# Reading a minibinder interface, swap by swap

A phenylalanine stands on a helix of our target, a nucleotidyltransferase family protein from Pseudomonadota, offering a broad aromatic face to a partner. Nearby lie more nonpolar side chains and several acidic ones. Facing them is a helical, 64-residue minibinder.

The target sequence: MIMNEKYLVDTISSVPEIMELLTILNDVELPNHYLAGGSITQAVWNRKLGNEPLYRVKDFDVVYFDQDEAMSEKEYEFLINSGKRHSVPVDVKNQAKVHEWYGKKFGNNIAPLTESEDGIRMWLPCFAVGVRLVKGAVNVFEPFGLEDQANMIIRPNKTAMSRENYDSMNRSFKQRWPNIEIKDW

The starting binder: SSSSLSLRNGTRAERREAGRQQIIRFLERYGLEAPLEAYLPTDWENLSPEDRQRLRDAIAAARQ

Modelled complex:
Amino acid sequence: MIMNEKYLVDTISSVPEIMELLTILNDVELPNHYLAGGSITQAVWNRKLGNEPLYRVKDFDVVYFDQDEAMSEKEYEFLINSGKRHSVPVDVKNQAKVHEWYGKKFGNNIAPLTESEDGIRMWLPCFAVGVRLVKGAVNVFEPFGLEDQANMIIRPNKTAMSRENYDSMNRSFKQRWPNIEIKDW
Amino acid sequence: SSSSLSLRNGTRAERREAGRQQIIRFLERYGLEAPLEAYLPTDWENLSPEDRQRLRDAIAAARQ
């Protein structure tokens, strides 16, 4: 829905630290990048609840896709985090390499991804959102739309998670967001 | 036996040089000029704490 996208874009645009980050991601020439995931949705939820957008945001998640590895994941993360005083830390993940570690972390293997968007599609619908600056404007990738984000709904995405993982995550989300609606597995 | 197919552009050395040039362009966007790129290491994975701090300070100064 266009109103939900406008709300997201307005929220992102109102946060100087986020806009600075989006600019840095372009300036470093990070391939196929998005600022993505929970921190974006947390900013929207904070605003809906009358909090500062970055209230209790612990890190920013940045995804990109680069098979050449002209710069490593650690090198990008270092550059992006460098010089940022008093800023939320940025976690940077090359989606071309996710299959190399995913099985150890989450208990199931995945096929190699082909673009950053593949990684985002694996997340819970309310968190499956990416933003980046394109020609000075905030561009939004929303493979499942923004209704779950807008309505504070947690819905499972069974493609890359277990019931146990979903239940564990939800205990934390309910504590932080008492108004959240959690859909059954 | 070249059984491996690579989708990468160029040799590893050529790709790492492209990465070094990418860093130089990043620094130039923030007004840092010539001398810093002469001191950038070619092996980012083995940056010393001192080299990391020097580069951090350069980036921070450029962003002021």

Every structure and every effect on binding here comes from computation, not from experiment.

At the start, the binder's second helix runs past target D27, V28, E29, M71 and L79, while its fourth helix lies against F78 and S82. Its N-terminal stretch reaches target Q67, D68 and E69. Each variant is built on the best design so far, the template, and compared with it.

## Q22W/R29M

As a variant of the template, Q22W/R29M is predicted to be a far weaker binder. Both positions lie on the binder's second helix. Q22 hydrogen-bonds to target Y76 and the backbone of V28 and E29, while R29 bonds to the backbone of D27 and forms a salt bridge with E29. The greasier replacements yield no reliable bound model. Lost polar contacts or tryptophan's bulk could be responsible, but the swaps can't be separated.

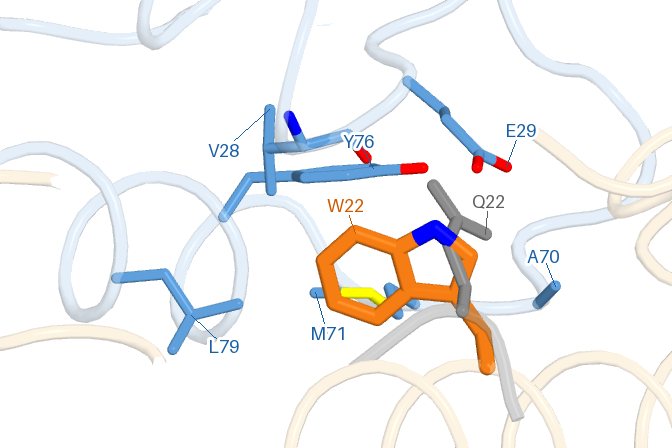
Q22W overlaid on the earlier design's pose near target V28, E29, M71 and Y76, with the old side chain gray, the new one orange and target residues blue. Throughout, dashed lines are the polar contacts of just the one model drawn; only those that persist from model to model count as bonds in the text.

## R16Q

Introducing R16Q is expected to lower binding sharply. Binder R16, early in the second helix, forms a salt bridge with target E75 and hydrogen-bonds to the backbone of A70. Glutamine is shorter and neutral, and the variant has no trustworthy placement. The site seems to need arginine's charge, reach or both.

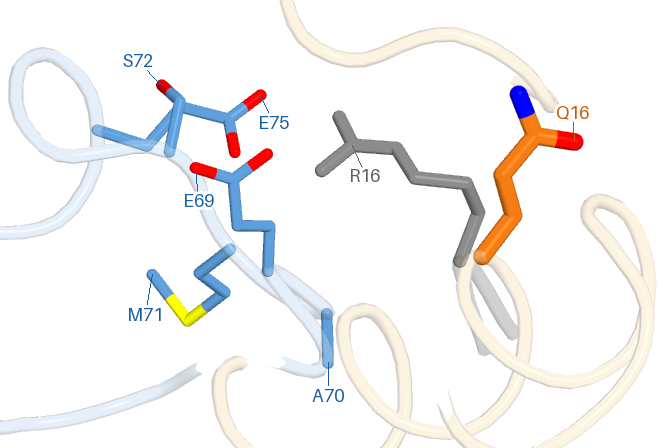
R16Q beside target A70, S72 and E75.

## R29Y

The R29Y form of the binder is modelled to grip the target much less tightly. Tyrosine can hydrogen-bond, but it offers no positive charge to target D27 and E29, and the docking becomes uncertain. This acidic edge apparently prefers a cation.

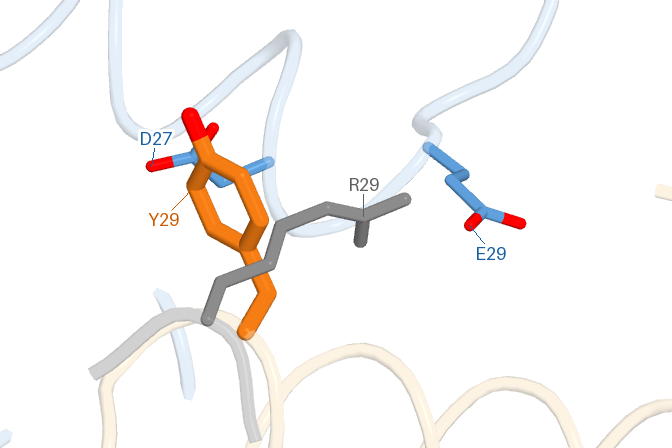
R29Y overlaid on the earlier design's pose, next to target D27 and E29.

## I23A

The I23A variant's predicted affinity rises above the template's. On the binder's second helix, isoleucine touches target M71 and L79, whereas alanine touches only M71. Binder R29 also shifts its salt bridge from E29 to D27 and drops its backbone bond. A smaller side chain may let the helix settle more comfortably. I23A joins the template.

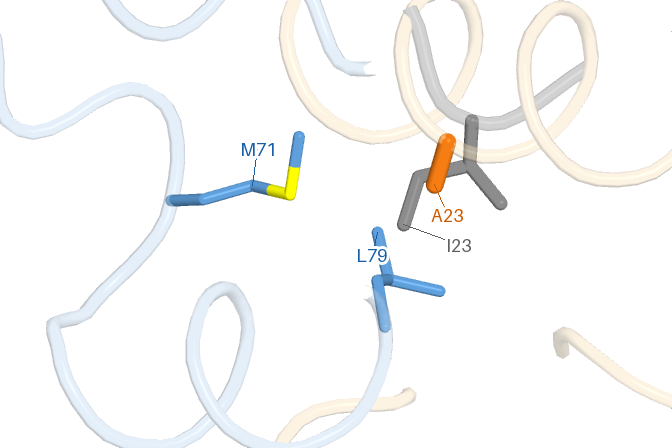
I23A facing target M71 and L79.

## Q22R/R52E

The binder with Q22R/R52E roughly matches the template in predicted binding. R22 keeps the hydrogen bond to target Y76 and leans on V28, E29 and M71, but loses glutamine's backbone bonds. In the fourth helix, E52 rests against target F78 as arginine did, suggesting that this contact doesn't depend on charge. Neither swap is kept.

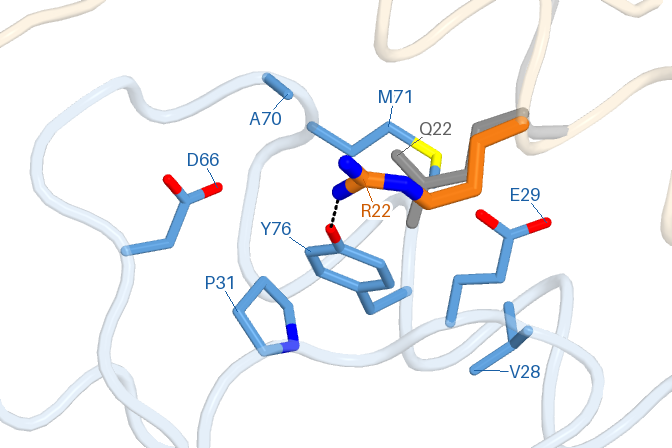
Q22R among target V28, E29, M71 and Y76.

## F26D

Here's the takeaway for F26D: predicted binding deteriorates badly. Binder F26 projects from the second helix onto target I24, D27, V28 and L79. With aspartate, no convincing complex emerges. The likely cost is trading a large ring for a small charged group in a mostly oily patch, right beside the acidic D27.

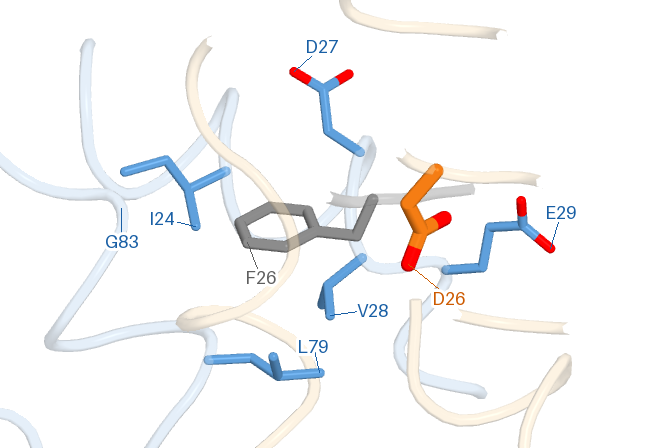
F26D overlaid on the earlier design's pose, amid target I24, D27, V28 and L79.

## R8E

As a variant of the template, R8E is computed to be about as effective a binder. R8, in an early binder loop, has a salt bridge with target E69 and a hydrogen bond to the backbone of Q67. Glutamate makes no lasting contact, and binder N9 loses its backbone bond to D68. These exposed interactions appear dispensable. The template keeps R8.

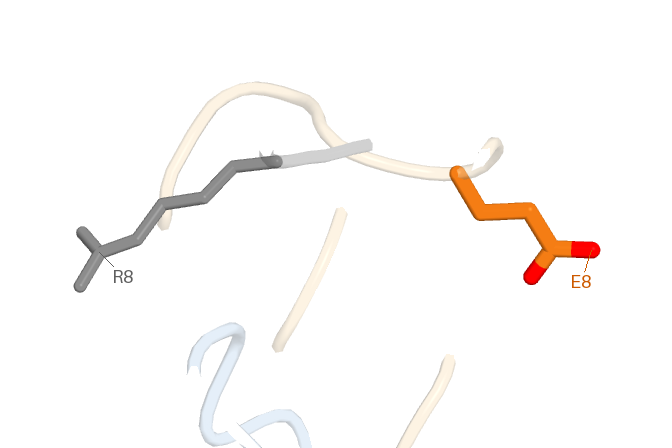
R8E with the old binder overlaid on the new pose and no target residue near enough to draw.

## R29E

Introducing R29E is predicted to lower binding. The salt bridge with target D27 gives way to a close meeting of negative charges, and binder R8 and N9 lose polar contacts too. Like tyrosine, glutamate removes the cation this spot seems to favor. Charge doesn't explain why the drop is milder than with tyrosine, though the templates differ.

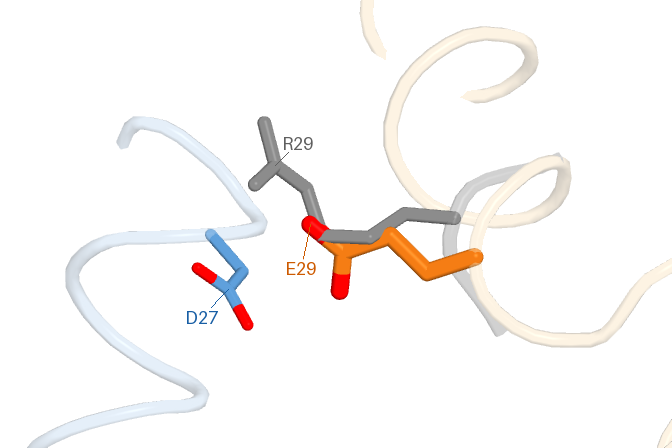
R29E next to target D27.

## R63L

In the model, the R63L form grips the target about as tightly as the template. At the end of the binder's fourth helix, R63 pairs with target E20 and bonds to the backbone of G83, but also sits near the positive R85. Leucine simply touches G83. Losing attraction and repulsion together may even out, and the swap is set aside.

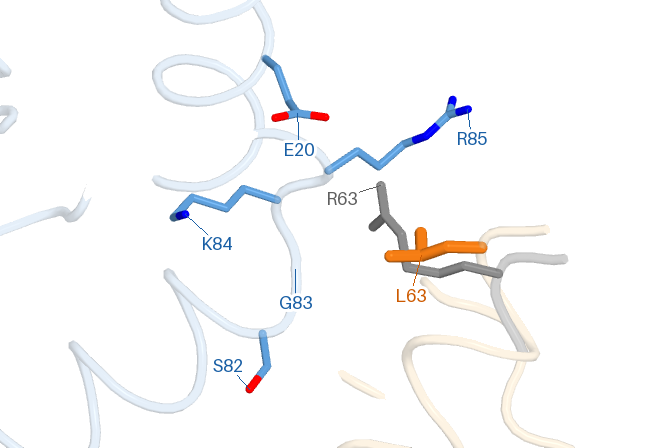
R63L near target E20, G83 and R85.

## A23N

The A23N variant's predicted affinity sinks far below the template's. Binder A23 nestles against target M71, and asparagine there leaves the binder without a dependable pose. Size alone is an unlikely cause, since isoleucine docks. More plausibly, a polar amide is unwelcome beside M71 and L79.

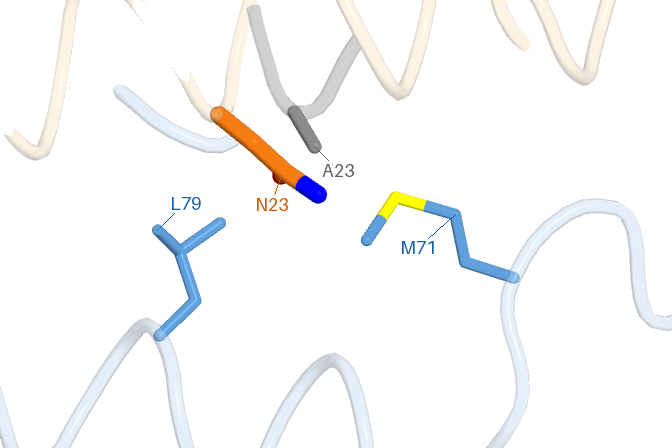
A23N facing target M71 and L79.

## R8L/Q22R

The binder with R8L/Q22R is predicted to outbind the template. L8 replaces arginine's polar bonds with a nonpolar touch on target Q67. R22 again keeps the bond to Y76 while giving up the backbone bonds. Elsewhere, binder Y30 moves its hydrogen bond from target D27 to the backbone of G83, and binder R63 bonds to the backbone of K84. Neither swap is tested alone, so the credit belongs to the pair, and both enter the template.

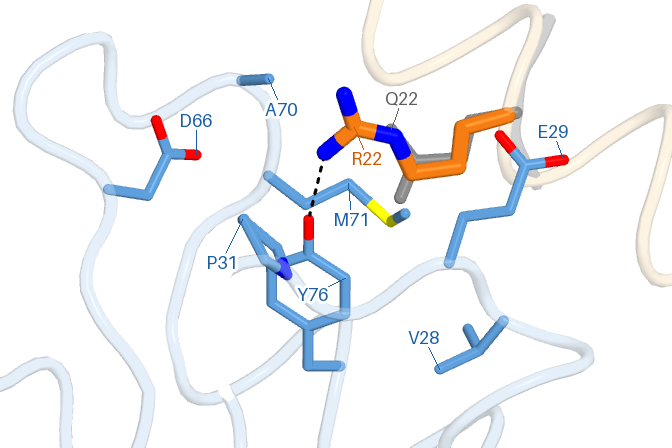
Q22R with target V28, E29, M71 and Y76 around it.

## R52S/R56S

Here's the takeaway for R52S/R56S: predicted binding holds about steady. Both arginines lie against target F78 from the binder's fourth helix. S52 only grazes F78 and S82, while S56 hydrogen-bonds to the backbone of S82. Binder P41 moves against F78, perhaps making up for the shorter side chains, and Y30 returns to target D27. The template is unchanged.

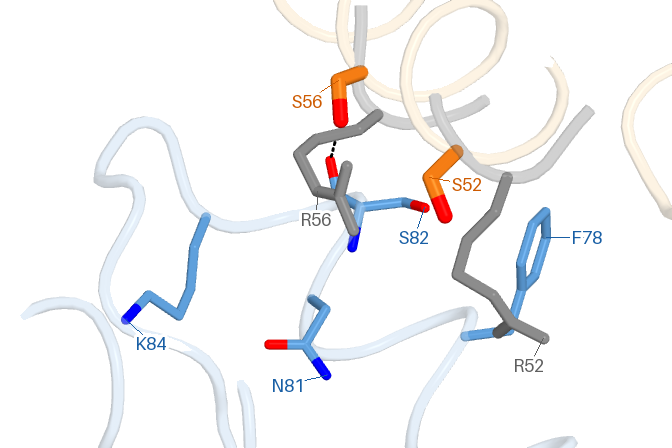
R52S and R56S near target F78, N81 and S82, with the old binder overlaid on the new pose.

## P41A

As a variant of the template, P41A is predicted to be a far stronger binder. Neither proline nor alanine at this third-helix position holds a contact with the target, so direct contacts don't explain it. Alanine restores a backbone NH and suits helices, which may help the binder adjust its shape. At a distance, binder R22 gains hydrogen bonds to the backbone of target V28 and E29, and R15 meets A70, while N9 loosens from D68. P41A is carried forward.

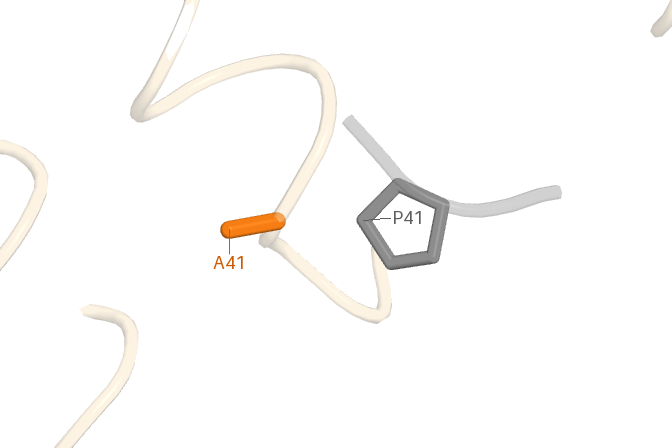
P41A with the old binder overlaid on the new pose and no target residue within drawing range.

## L32Y/W44R

Introducing L32Y/W44R is expected to lower binding. Both positions are in binder loops. L32 touches target S82, whereas tyrosine shifts to G83 and R85. W44 spreads across target K74, E75 and F78, whereas arginine finds no stable partner. Binder P35 also leaves F78, though A38 arrives. Losing the tryptophan's broad surface is a plausible cause, but either swap could contribute.

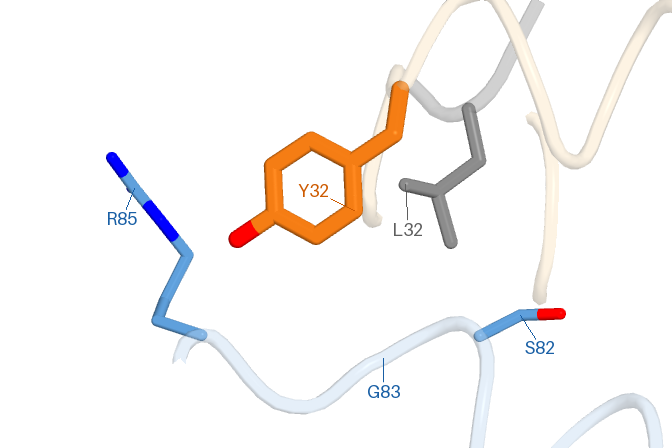
L32Y beside target S82, G83 and R85.

## N9R

The N9R form is modelled to grip the target about as tightly as the template. In the binder's early loop, asparagine just brushes target D68. Arginine makes fuller contact but forms no salt bridge, so nearby opposite charges seem to earn little here. N9 stays.

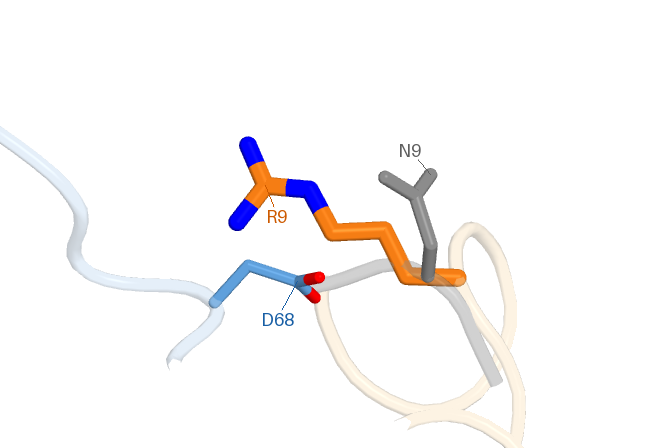
N9R next to target D68.

## L7F

The L7F variant's predicted affinity stays roughly level with the template's. Leucine, in the binder's first helix, skims target Q67 and D68, and phenylalanine settles against Q67. This polar rim probably offers a ring little to bury. The swap is not adopted.

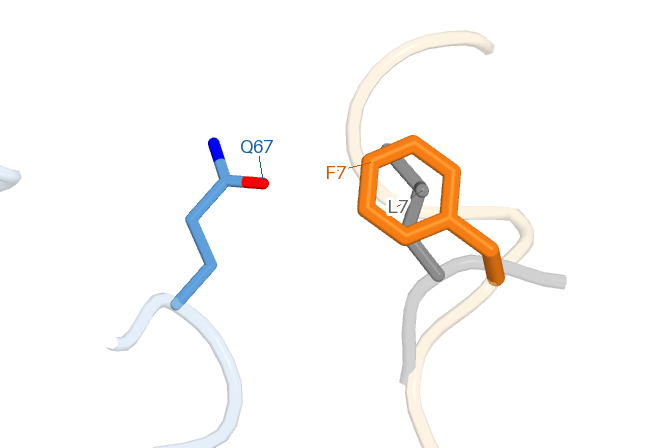
L7F beside target Q67.

## Y39F

The binder with Y39F about matches the template in computed binding. Removing the hydroxyl from this third-helix residue costs a hydrogen bond to target E75, but the ring still covers E75 and F78. The hydroxyl appears optional, and the template retains Y39.

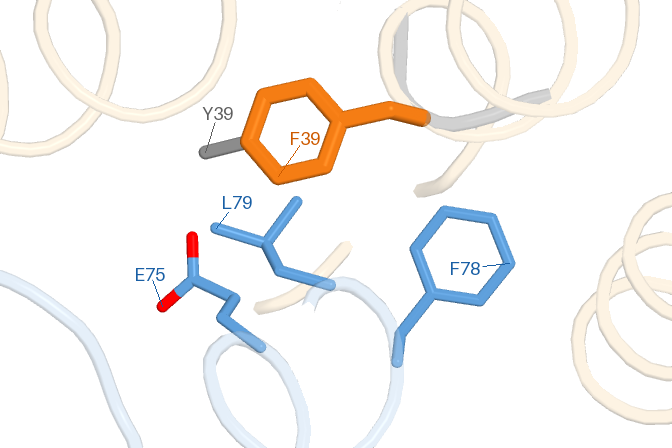
Y39F near target E75, F78 and L79.

## P35S

Here's the takeaway for P35S: predicted binding barely moves. In the binder's third helix, proline sits against target F78 and S82. Serine keeps the F78 contact and hydrogen-bonds to S82, while binder R63 picks up target H86 and S87. The exchange looks roughly even, and P35 remains.

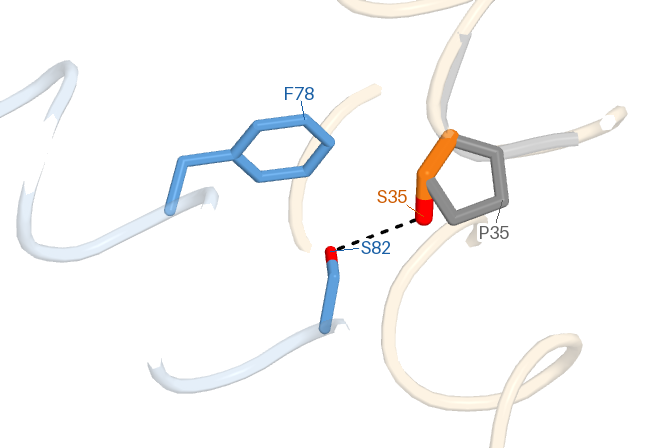
P35S beside target F78 and S82.

## What this target wants

The best design carries R8L/Q22R/I23A/P41A. It has a confidently modelled interface and is predicted to bind far better than the starting binder.

Its sequence: SSSSLSLLNGTRAERREAGRQRAIRFLERYGLEAPLEAYLATDWENLSPEDRQRLRDAIAAARQ

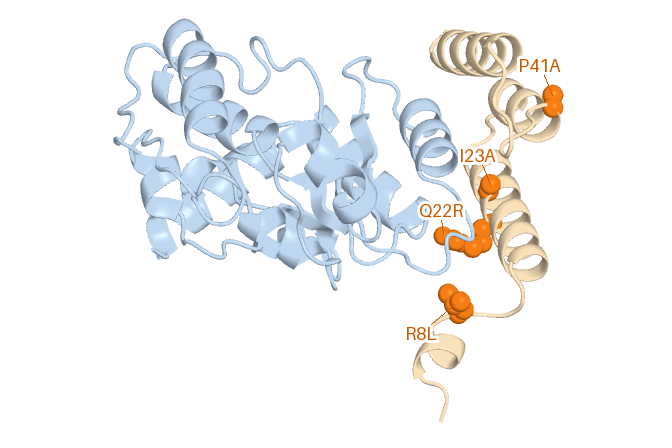
The whole final complex, with the target pale blue, the binder pale orange and side chains that differ from the start as orange spheres.

The predictions favor a second helix that pairs a nonpolar center with positive flanks. Binder position 26 wants a large hydrophobic side chain, here phenylalanine, over target I24, V28 and L79. Position 23, by M71 and L79, does best with alanine among the residues tried. Arginines at 16 and 29 meet target E75 and D27. At 22, glutamine or arginine can bond to Y76, and the final arginine also engages E29 and the neighboring backbone.

Target F78 ends up surrounded by binder P35, Y39, W44, L55, A58 and I59. The models favor keeping that largely nonpolar cover, though they tolerate serine at 35 and phenylalanine at 39. They also prefer alanine to proline at 41, which has no steady contact of its own. Positions 7, 8, 9, 52, 56 and 63 look more forgiving.

The swaps to avoid, on these predictions, are those that put a polar group at 23, an acid at 26, or remove the positive charge at 16 or 29. L32Y/W44R is also disfavored as a pair.